# Fitting an antibody to the penicillinase repressor

The surface this antibody covers on the penicillinase repressor, a bacterial DNA-binding protein, runs from a pair of strands, across a loop rich in serine and threonine, and onto a helix. A nearby acidic patch completes the site. The binder is an Fv, the paired heavy and light variable domains. All structures and effects on binding described here come from computation, not laboratory measurement.

Target: MNYTHGSLENHIMNVVWALEEDNQDVNICVNTVLEKMNGNGSTRAYTTVKTVMDRLVNKELLTRYKIGKKFCYKSTSSRMQMGKLAIQKLASQYFRNDLGSLAKTVEKEFNQTL

Starting design: VH: QVQLQESGPGLVKPSETLSLTCTVSGGSIDNIVASWGWIRQPPGKGLEWIGSINFLRTTYYNPSLKSRVTISVDTSKNQFSLKMNSMTAADTAVYYCARILTLTTPKQPDIITFLVRYWGQGTLVTVSS VL: QSALTQPPSVSGAPGQRVAISCTGSSALIEGGYEVHWYQQLPRTAPKLLIYGSKLRPSGVPDRFSGSQSGTSASLVITGLQPEDEADYFCQSSESRVGRVVFGTGTKVTVL

Modelled complex:
Amino acid sequence: MNYTHGSLENHIMNVVWALEEDNQDVNICVNTVLEKMNGNGSTRAYTTVKTVMDRLVNKELLTRYKIGKKFCYKSTSSRMQMGKLAIQKLASQYFRNDLGSLAKTVEKEFNQTL
Amino acid sequence: QVQLQESGPGLVKPSETLSLTCTVSGGSIDNIVASWGWIRQPPGKGLEWIGSINFLRTTYYNPSLKSRVTISVDTSKNQFSLKMNSMTAADTAVYYCARILTLTTPKQPDIITFLVRYWGQGTLVTVSS
Amino acid sequence: QSALTQPPSVSGAPGQRVAISCTGSSALIEGGYEVHWYQQLPRTAPKLLIYGSKLRPSGVPDRFSGSQSGTSASLVITGLQPEDEADYFCQSSESRVGRVVFGTGTKVTVL
Repeated sequence: MNYTHGSLENHIMNVVWALEEDNQDVNICVNTVLEKMNGNGSTRAYTTVKTVMDRLVNKELLTRYKIGKKFCYKSTSSRMQMGKLAIQKLASQYFRNDLGSLAKTVEKEFNQTL
Repeated sequence: QVQLQESGPGLVKPSETLSLTCTVSGGSIDNIVASWGWIRQPPGKGLEWIGSINFLRTTYYNPSLKSRVTISVDTSKNQFSLKMNSMTAADTAVYYCARILTLTTPKQPDIITFLVRYWGQGTLVTVSS
Repeated sequence: QSALTQPPSVSGAPGQRVAISCTGSSALIEGGYEVHWYQQLPRTAPKLLIYGSKLRPSGVPDRFSGSQSGTSASLVITGLQPEDEADYFCQSSESRVGRVVFGTGTKVTVL
């Protein structure tokens, strides 16, 4: 897996979203994300994951709160909402704000790959 | 960390237009999860949301004020602005600019809620002849 | 147009517990609409105190807690201190119209 700066941020966001989709009331700490990313084998460093998660807080893609002495994290917007916003941005950039034209383009691409 | 500072006149005559500007520092005004808003507070009273504008420049206004309010963004100056027409004495208030985060949850992904994450220090606007 | 109702005032001596209710329609409080709380110290701007009905951001003392049940949310201050004397506002949202809705506000007095 080839992770760059933005790539690791995206991976962490997808892990956070997956955990939240499974249980909306989950408390997600750095170890929760680390374990999900790495499974049982060799692991990324805790400090690397924490640094990127705190960067995502500074970008306001995550919020951070405390339970006892431990920091926990929550996504600002769900995966679905972030997807909707990205679609609206694509429509603005390339489709003159016409979601119908965007949808038609996506439909054509899907039919070609069948 | 994002910081917000209001600027504009402290005194406006009745029937005239209020024009306020909010300067954003410590972060970009273009954030996909953020809206930028205006909130006011008459002296000794509660908070009233005026309106918000998001990164796509979609605006939302308090229905009670909608006919007289315009919110806009100047990306080149990292600023957003409020214009409110036809001011009256009832519009005398402290005006706050705000960074508003758009929140959603996975269980109800179609429900969009708002968190006023950061507030400006506020500027008193008095409407008097 | 929708209202979030709070008691106008509550009071307590230092060290005591006070609670502030925030009551609104099911569209504002149930159904996935979380409640946020702001503290406004005298002559200052409000600041975020509690979000998501119960989450405490970094830097907010743990004597502040929030909860939600039914059409009511609550902010609780334990171990009340003189610096807690302030106005407290709850806030919710109306998603379909993009509206931010504030509660009527509660003045906390420390005796």

Binder residues carry H: for the heavy chain or L: for the light chain, while target residues have no prefix. Numbering is sequential along each chain and follows no antibody scheme. Each step is built on and compared with the current lead, the best design so far.

## Step 1: H:I32V/H:T102V/H:L103E/L:Y51N

This variant looks like a far worse binder than the starting design in the prediction. It has no reliable pose, so only the old contacts offer clues. H:Ile32 rests on Leu85, the H:Thr102 backbone hydrogen-bonds to Ser77, and H:Leu103 lies against Thr76. L:Tyr51, a framework residue, hydrogen-bonds to Thr63 and packs against it and Tyr65. Any of the four replacements could be responsible.

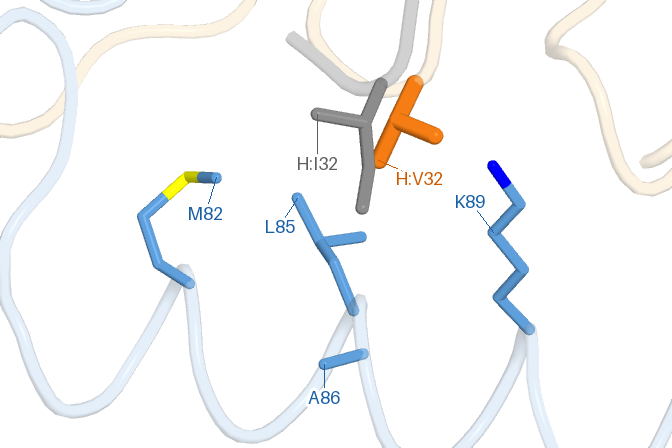
H:I32V near Leu85 and Lys89, with the old side chain gray, the new one orange and target residues blue. The close-ups each come from a single predicted structure, whose polar contacts are dashed; the discussion ignores those that don't recur across predictions.

## Step 2: H:T102P/L:S58V

H:T102P/L:S58V is probably a better binder, by the model's estimate, and becomes the current lead. In CDR-L2, serine only grazes Arg64 and Phe71, whereas L:Val58 packs against both and against Lys66. Valine plausibly suits the aromatic ring and the hydrocarbon stems of those basic residues. H:Pro102 gives up the bond to Ser77 but may stiffen CDR-H3, so the credit is uncertain.

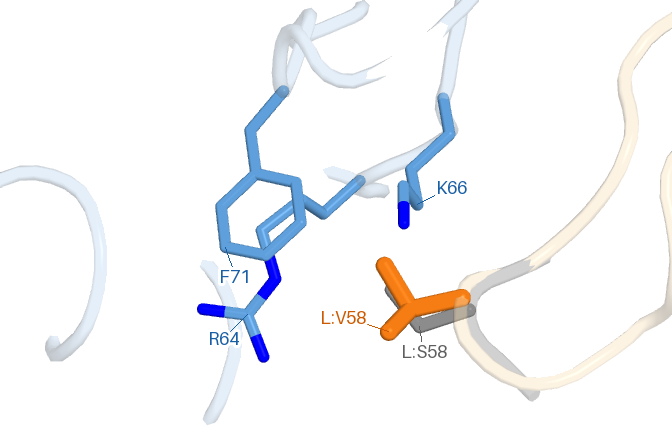
L:S58V beside Arg64, Lys66 and Phe71.

## Step 3: H:T105S/H:R117Q

Predicted affinity decreases with H:T105S/H:R117Q. H:Thr105 hydrogen-bonds to Gln24 and packs against it, but serine, a methyl group smaller, makes no lasting contact. Its neighbors H:Thr104 and H:Pro106 stop packing on Gln81 and Glu20, respectively. A new hydrogen bond from H:Gln117 to Glu60 apparently cannot make up for the rearranged loop.

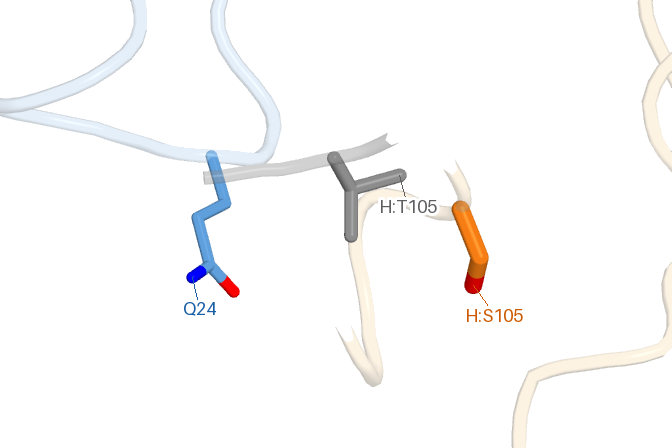
H:T105S beside Gln24.

## Step 4: H:D110E/L:R96S

In this binder, H:D110E/L:R96S leaves modelled binding about the same, and the lead stays. The longer glutamate loses the salt bridge that H:Asp110 makes with Lys84, while L:96 has no steady contact as either residue. That bridge may be worth little, as is common for exposed charge pairs.

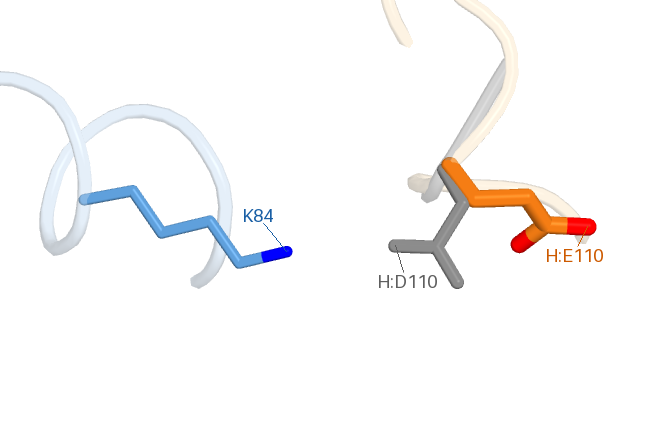
H:D110E beside Lys84.

## Step 5: H:N31S/H:P109D/L:G31A/L:E34Y

This set is classed as affinity-enhancing in the prediction, and all four replacements carry forward. In CDR-L1, L:Tyr34 trades glutamate's salt bridge with Lys74 for a hydrogen bond plus packing, and H:Leu103 shifts from Thr76 onto the same lysine. Tyrosine can engage both the stem and the tip of lysine, which may explain the gain. The other three new residues touch little or nothing here, though indirect effects remain possible.

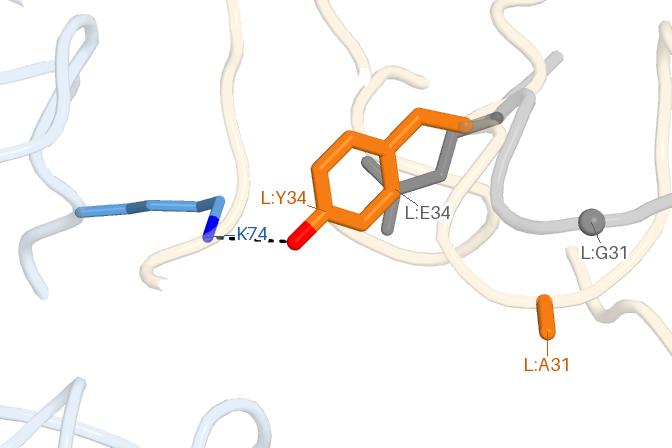
L:E34Y and L:G31A, shown with Lys74.

## Step 6: H:I32V/H:F55L/H:L56F/L:L55V

The predicted outcome here is, in short, much worse. H:Val32 and H:Leu55 only brush Leu85, where their larger predecessors pack, although H:Phe56 spreads across Leu85, Gln88 and Lys89. L:Val55 keeps Tyr65 but no longer reaches Lys74, and the backbone hydrogen bond from L:Arg56 to Lys66 disappears. Trimming three hydrophobic side chains seems to loosen the grip on both helix and strands.

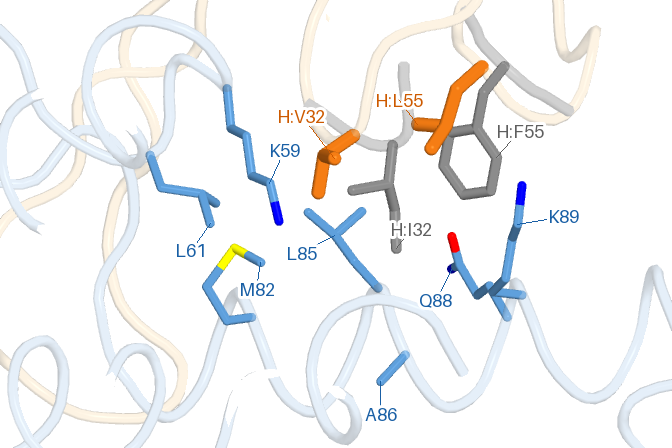
H:I32V and H:F55L near Met82, Leu85 and Lys89.

## Step 7: H:Y118H/L:Y51I/L:V58D/L:R96F

This variant looks like a far weaker binder than the current lead, and the model cannot place it with confidence. Isoleucine lacks the ring and hydroxyl with which L:Tyr51 engages Thr63, the Arg64 backbone and Tyr65. Aspartate puts a charge where L:Val58 meets Lys66 and Phe71. These two are the likelier causes, since H:Tyr118 only skims Glu60 and L:Arg96 has no steady partner.

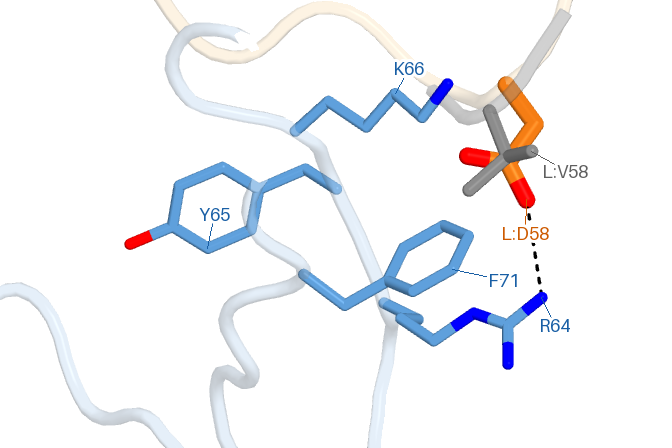
L:V58D among Arg64, Tyr65, Lys66 and Phe71.

## Step 8: H:L103Q/H:P106N/H:Q108F/L:Y51N

This combination is probably a much worse binder, with no dependable pose computed. Polar amides replace H:Leu103, which lies on Lys74, and H:Pro106, which nestles against Glu20, Glu21 and Gln24. H:Gln108 has no steady contact to lose. L:Tyr51 is again removed in a variant that cannot be placed, suggesting that it matters, though it is never changed alone.

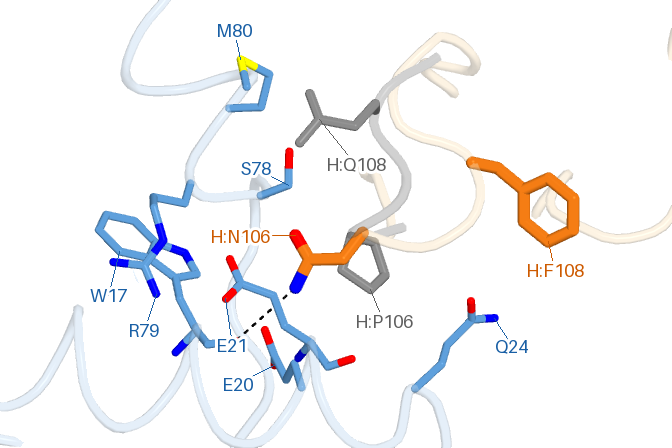
H:P106N and H:Q108F near Glu20, Glu21, Gln24 and Met80.

## Step 9: H:L56I/H:P102R/L:L55I/L:R56Y

Computed affinity falls sharply with these replacements. Both isoleucines keep the old contacts, H:Ile56 adds Ser92, and H:Arg102 reaches Gln81 and Leu85. However, L:Tyr56 loses the backbone bond to Lys66, H:Leu103 and L:Tyr34 stop packing on Lys74, and H:Pro106 leaves Glu21. The new contacts appear to come at the expense of the wider fit.

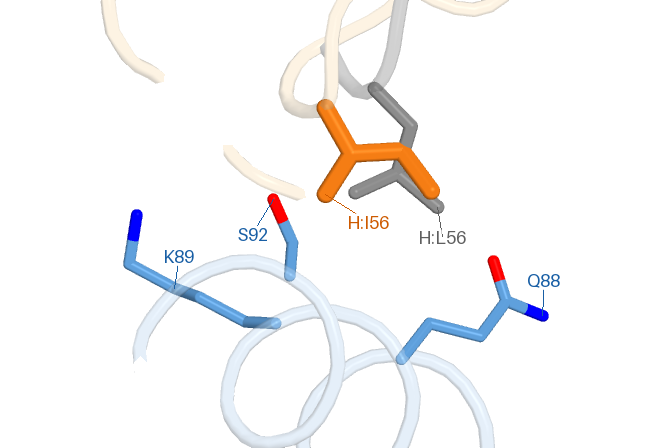
H:L56I beside Gln88, Lys89 and Ser92.

## Step 10: H:T104H/L:P57V

H:T104H/L:P57V is predicted to reduce binding. H:His104 keeps threonine's backbone pairing with Thr76, adds hydrogen bonds to Lys74 and Ser75, and packs along Thr76 to Ser78. Yet L:Val57 loses proline's light touch on the strand, L:Tyr51 comes off Tyr65, and L:Arg56 loses its bond to Lys66. Either the bulkier histidine shifts the binder, or the proline helps hold CDR-L2 in shape.

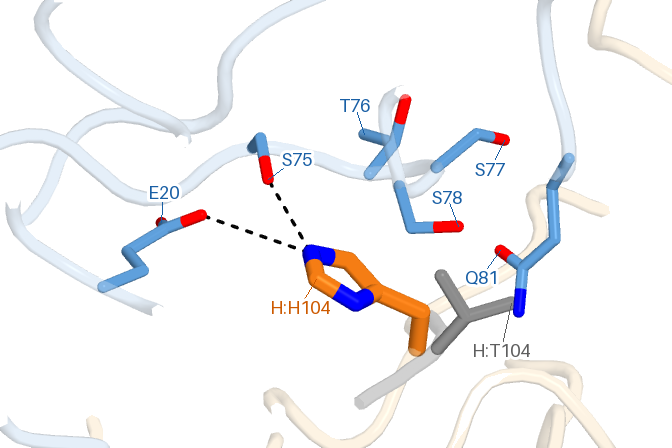
H:T104H beside Ser75, Thr76, Ser77 and Ser78.

## Step 11: H:P106A/L:Y34E/L:P57A/L:V58S

The prediction classes this set as strongly affinity-reducing. H:Ala106 retains only Glu21 of proline's three partners. L:Glu34 restores the salt bridge with Lys74, but L:Ala57 and L:Ser58 make no lasting contact, and L:Lys54 loses a salt bridge with Asp25. The result fits the idea that packing at L:34 and L:58 contributes to the earlier gains, although the missing prolines could also account for it.

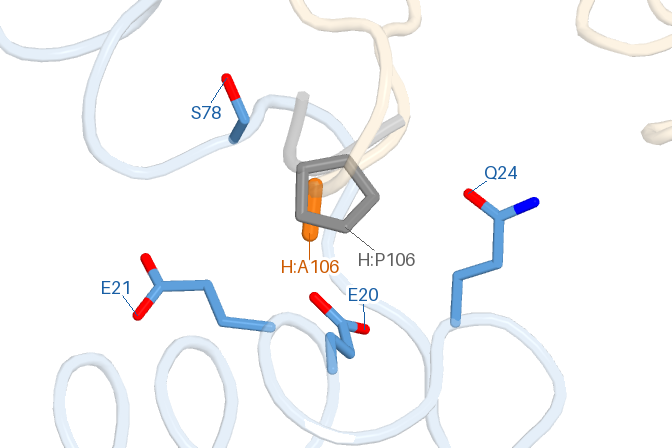
H:P106A beside Glu20, Glu21 and Gln24.

## Step 12: H:I32F/H:P102S/H:D110S/L:L55I

Much worse sums up the forecast for this variant, which yields no trustworthy pose. Phenylalanine may be too bulky where H:Ile32 meets Leu85, and branching closer to the backbone could disturb the seat of L:Leu55 on Tyr65 and Lys74. H:Pro102 and H:Asp110 touch the target only lightly, so the cause stays open.

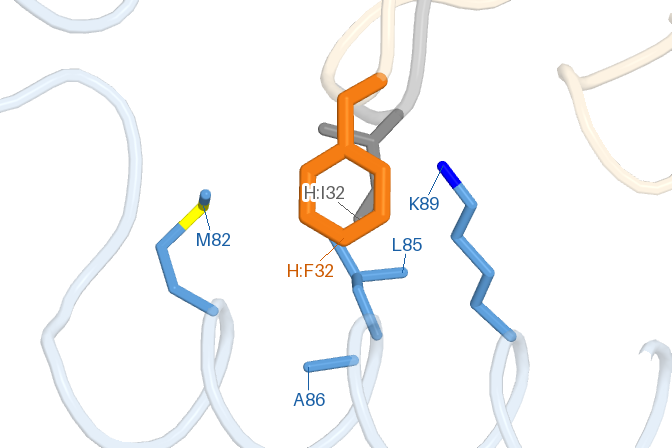
H:I32F near Met82, Leu85, Ala86 and Lys89.

## Step 13: H:L101F/H:D110N

H:L101F/H:D110N looks like a far worse binder in the model. H:Phe101 keeps leucine's packing on Glu60 and adds Thr76, while H:110 stays marginal and L:Val58 slips off Lys66. These modest changes do not explain so large a drop. The ring may strain CDR-H3, or the lost negative charge may matter.

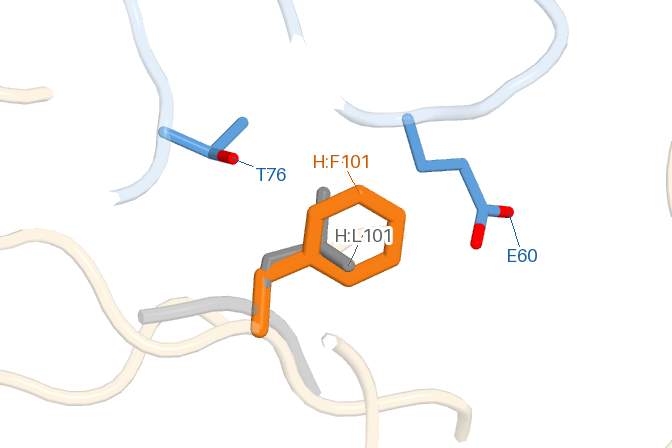
H:L101F beside Glu60 and Thr76.

## Step 14: H:W36S/H:V116F

H:W36S/H:V116F is probably a better binder, according to the prediction, and becomes the current lead. Neither position has a steady target contact before or after, and the only gain is L:Val58 packing on Arg64. Removing one large ring and adding another might repack the antibody beneath its loops, but that is conjecture.

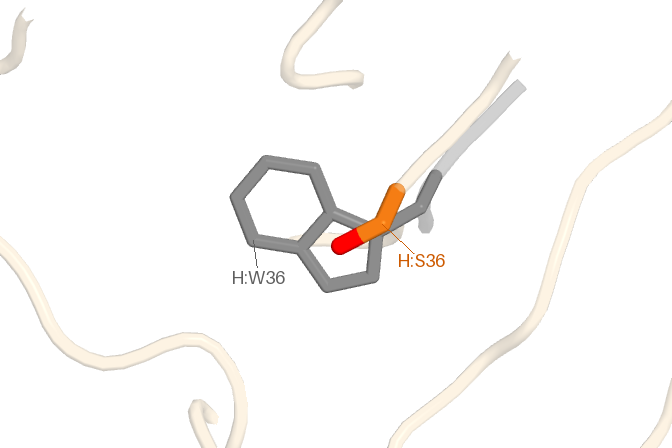
H:W36S, with no target residue close enough to draw.

## Step 15: H:L56Y/H:P102S/H:P106Q/H:K107E

Expected affinity drops steeply with these four, and no convincing pose emerges. The replacements alter H:Leu56, which sits on Gln88, and remove the prolines packed against Thr76 and the Glu20 patch. H:Lys107 only grazes Gln24, but glutamate there brings negative charge toward Glu20, Glu21 and Asp25. Repulsion and a floppier loop are both plausible.

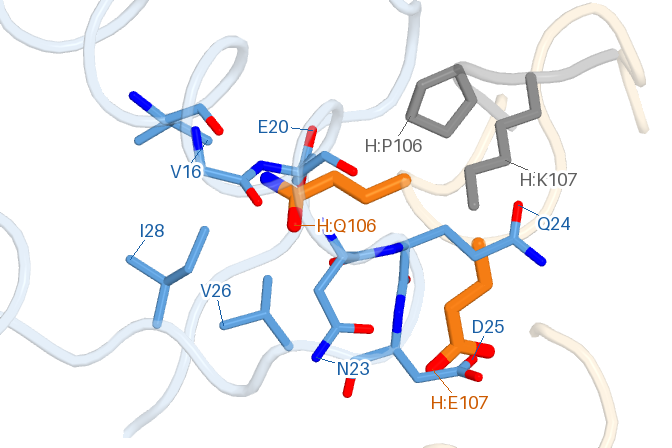
H:P106Q and H:K107E, laid onto the earlier design's pose, near Glu20, Gln24 and Asp25.

## Step 16: H:P102T/H:T105R

H:P102T/H:T105R does not appreciably alter predicted binding, so the lead is kept. H:Thr102 exchanges proline's packing on Thr76 for a hydrogen bond to Ser77, and H:Arg105 merely brushes Gln24, as threonine does by this stage. Proline thus seems dispensable at H:102, which points toward L:Val58 as the source of the gain in step 2.

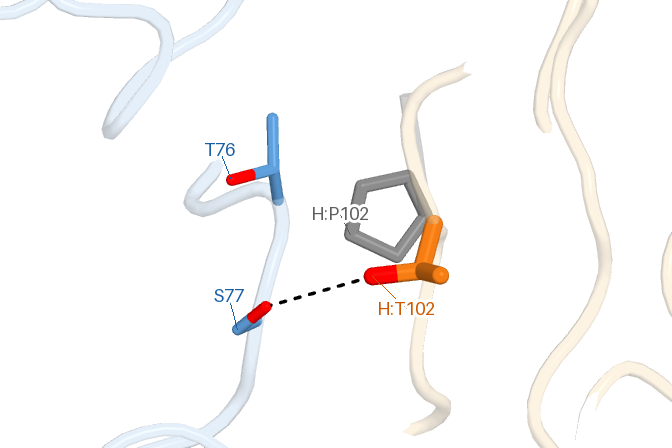
H:P102T beside Thr76 and Ser77.

## The resulting design

The best design comes from step 14 and combines H:N31S/H:W36S/H:T102P/H:P109D/H:V116F with L:G31A/L:E34Y/L:S58V. It is predicted to bind far better than the starting design, with a confidently modelled interface.

Final design: VH: QVQLQESGPGLVKPSETLSLTCTVSGGSIDSIVASSGWIRQPPGKGLEWIGSINFLRTTYYNPSLKSRVTISVDTSKNQFSLKMNSMTAADTAVYYCARILPLTTPKQDDIITFLFRYWGQGTLVTVSS VL: QSALTQPPSVSGAPGQRVAISCTGSSALIEAGYYVHWYQQLPRTAPKLLIYGSKLRPVGVPDRFSGSQSGTSASLVITGLQPEDEADYFCQSSESRVGRVVFGTGTKVTVL

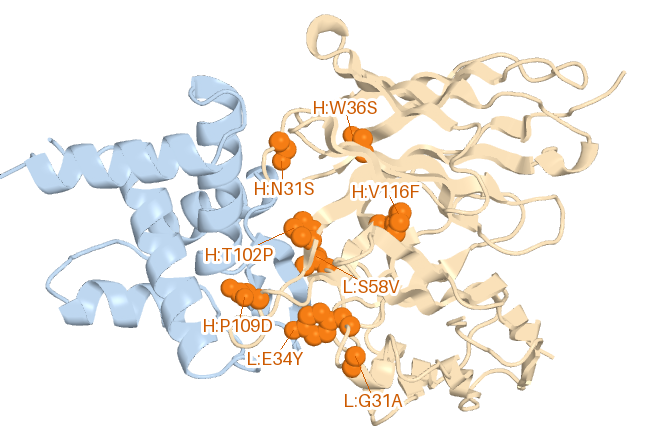
The whole final complex, with the target pale blue, the binder pale orange and side chains that differ from the start as orange spheres.

## What this target wants

On the strands, the predictions favor tyrosine at L:51 against Thr63 and Tyr65, leucine at L:55 on Tyr65, and a small hydrophobic residue such as valine at L:58 beside Arg64 and Phe71. The L:Arg56 backbone should stay bonded to Lys66. Lys74 seems best served by packing from L:Tyr34 and H:Leu103.

In CDR-H3, they favor H:Thr104 pairing with the Thr76 backbone, H:Pro106 against Glu20, Glu21 and Gln24, and H:Leu101 on Glu60. Proline or threonine can serve at H:102. Along the helix, hydrophobic H:Ile32, H:Val33, H:Phe55, H:Leu56 and H:Ile112 cover the face from Gln81 to Lys89. Salt bridges join H:Arg99 to Glu60, H:Asp109 to Lys84 and L:Lys54 to Asp25, though their individual value is untested.

Most replacements come in groups, so the cautions are inferences. The predictions argue against replacing L:Tyr51, H:Pro106 or L:Pro57, making L:58 polar, resizing H:Ile32, or putting bulky rings at H:101 and H:104. Above all, they favor preserving the fit across strands, loop and helix over adding contacts at any one spot.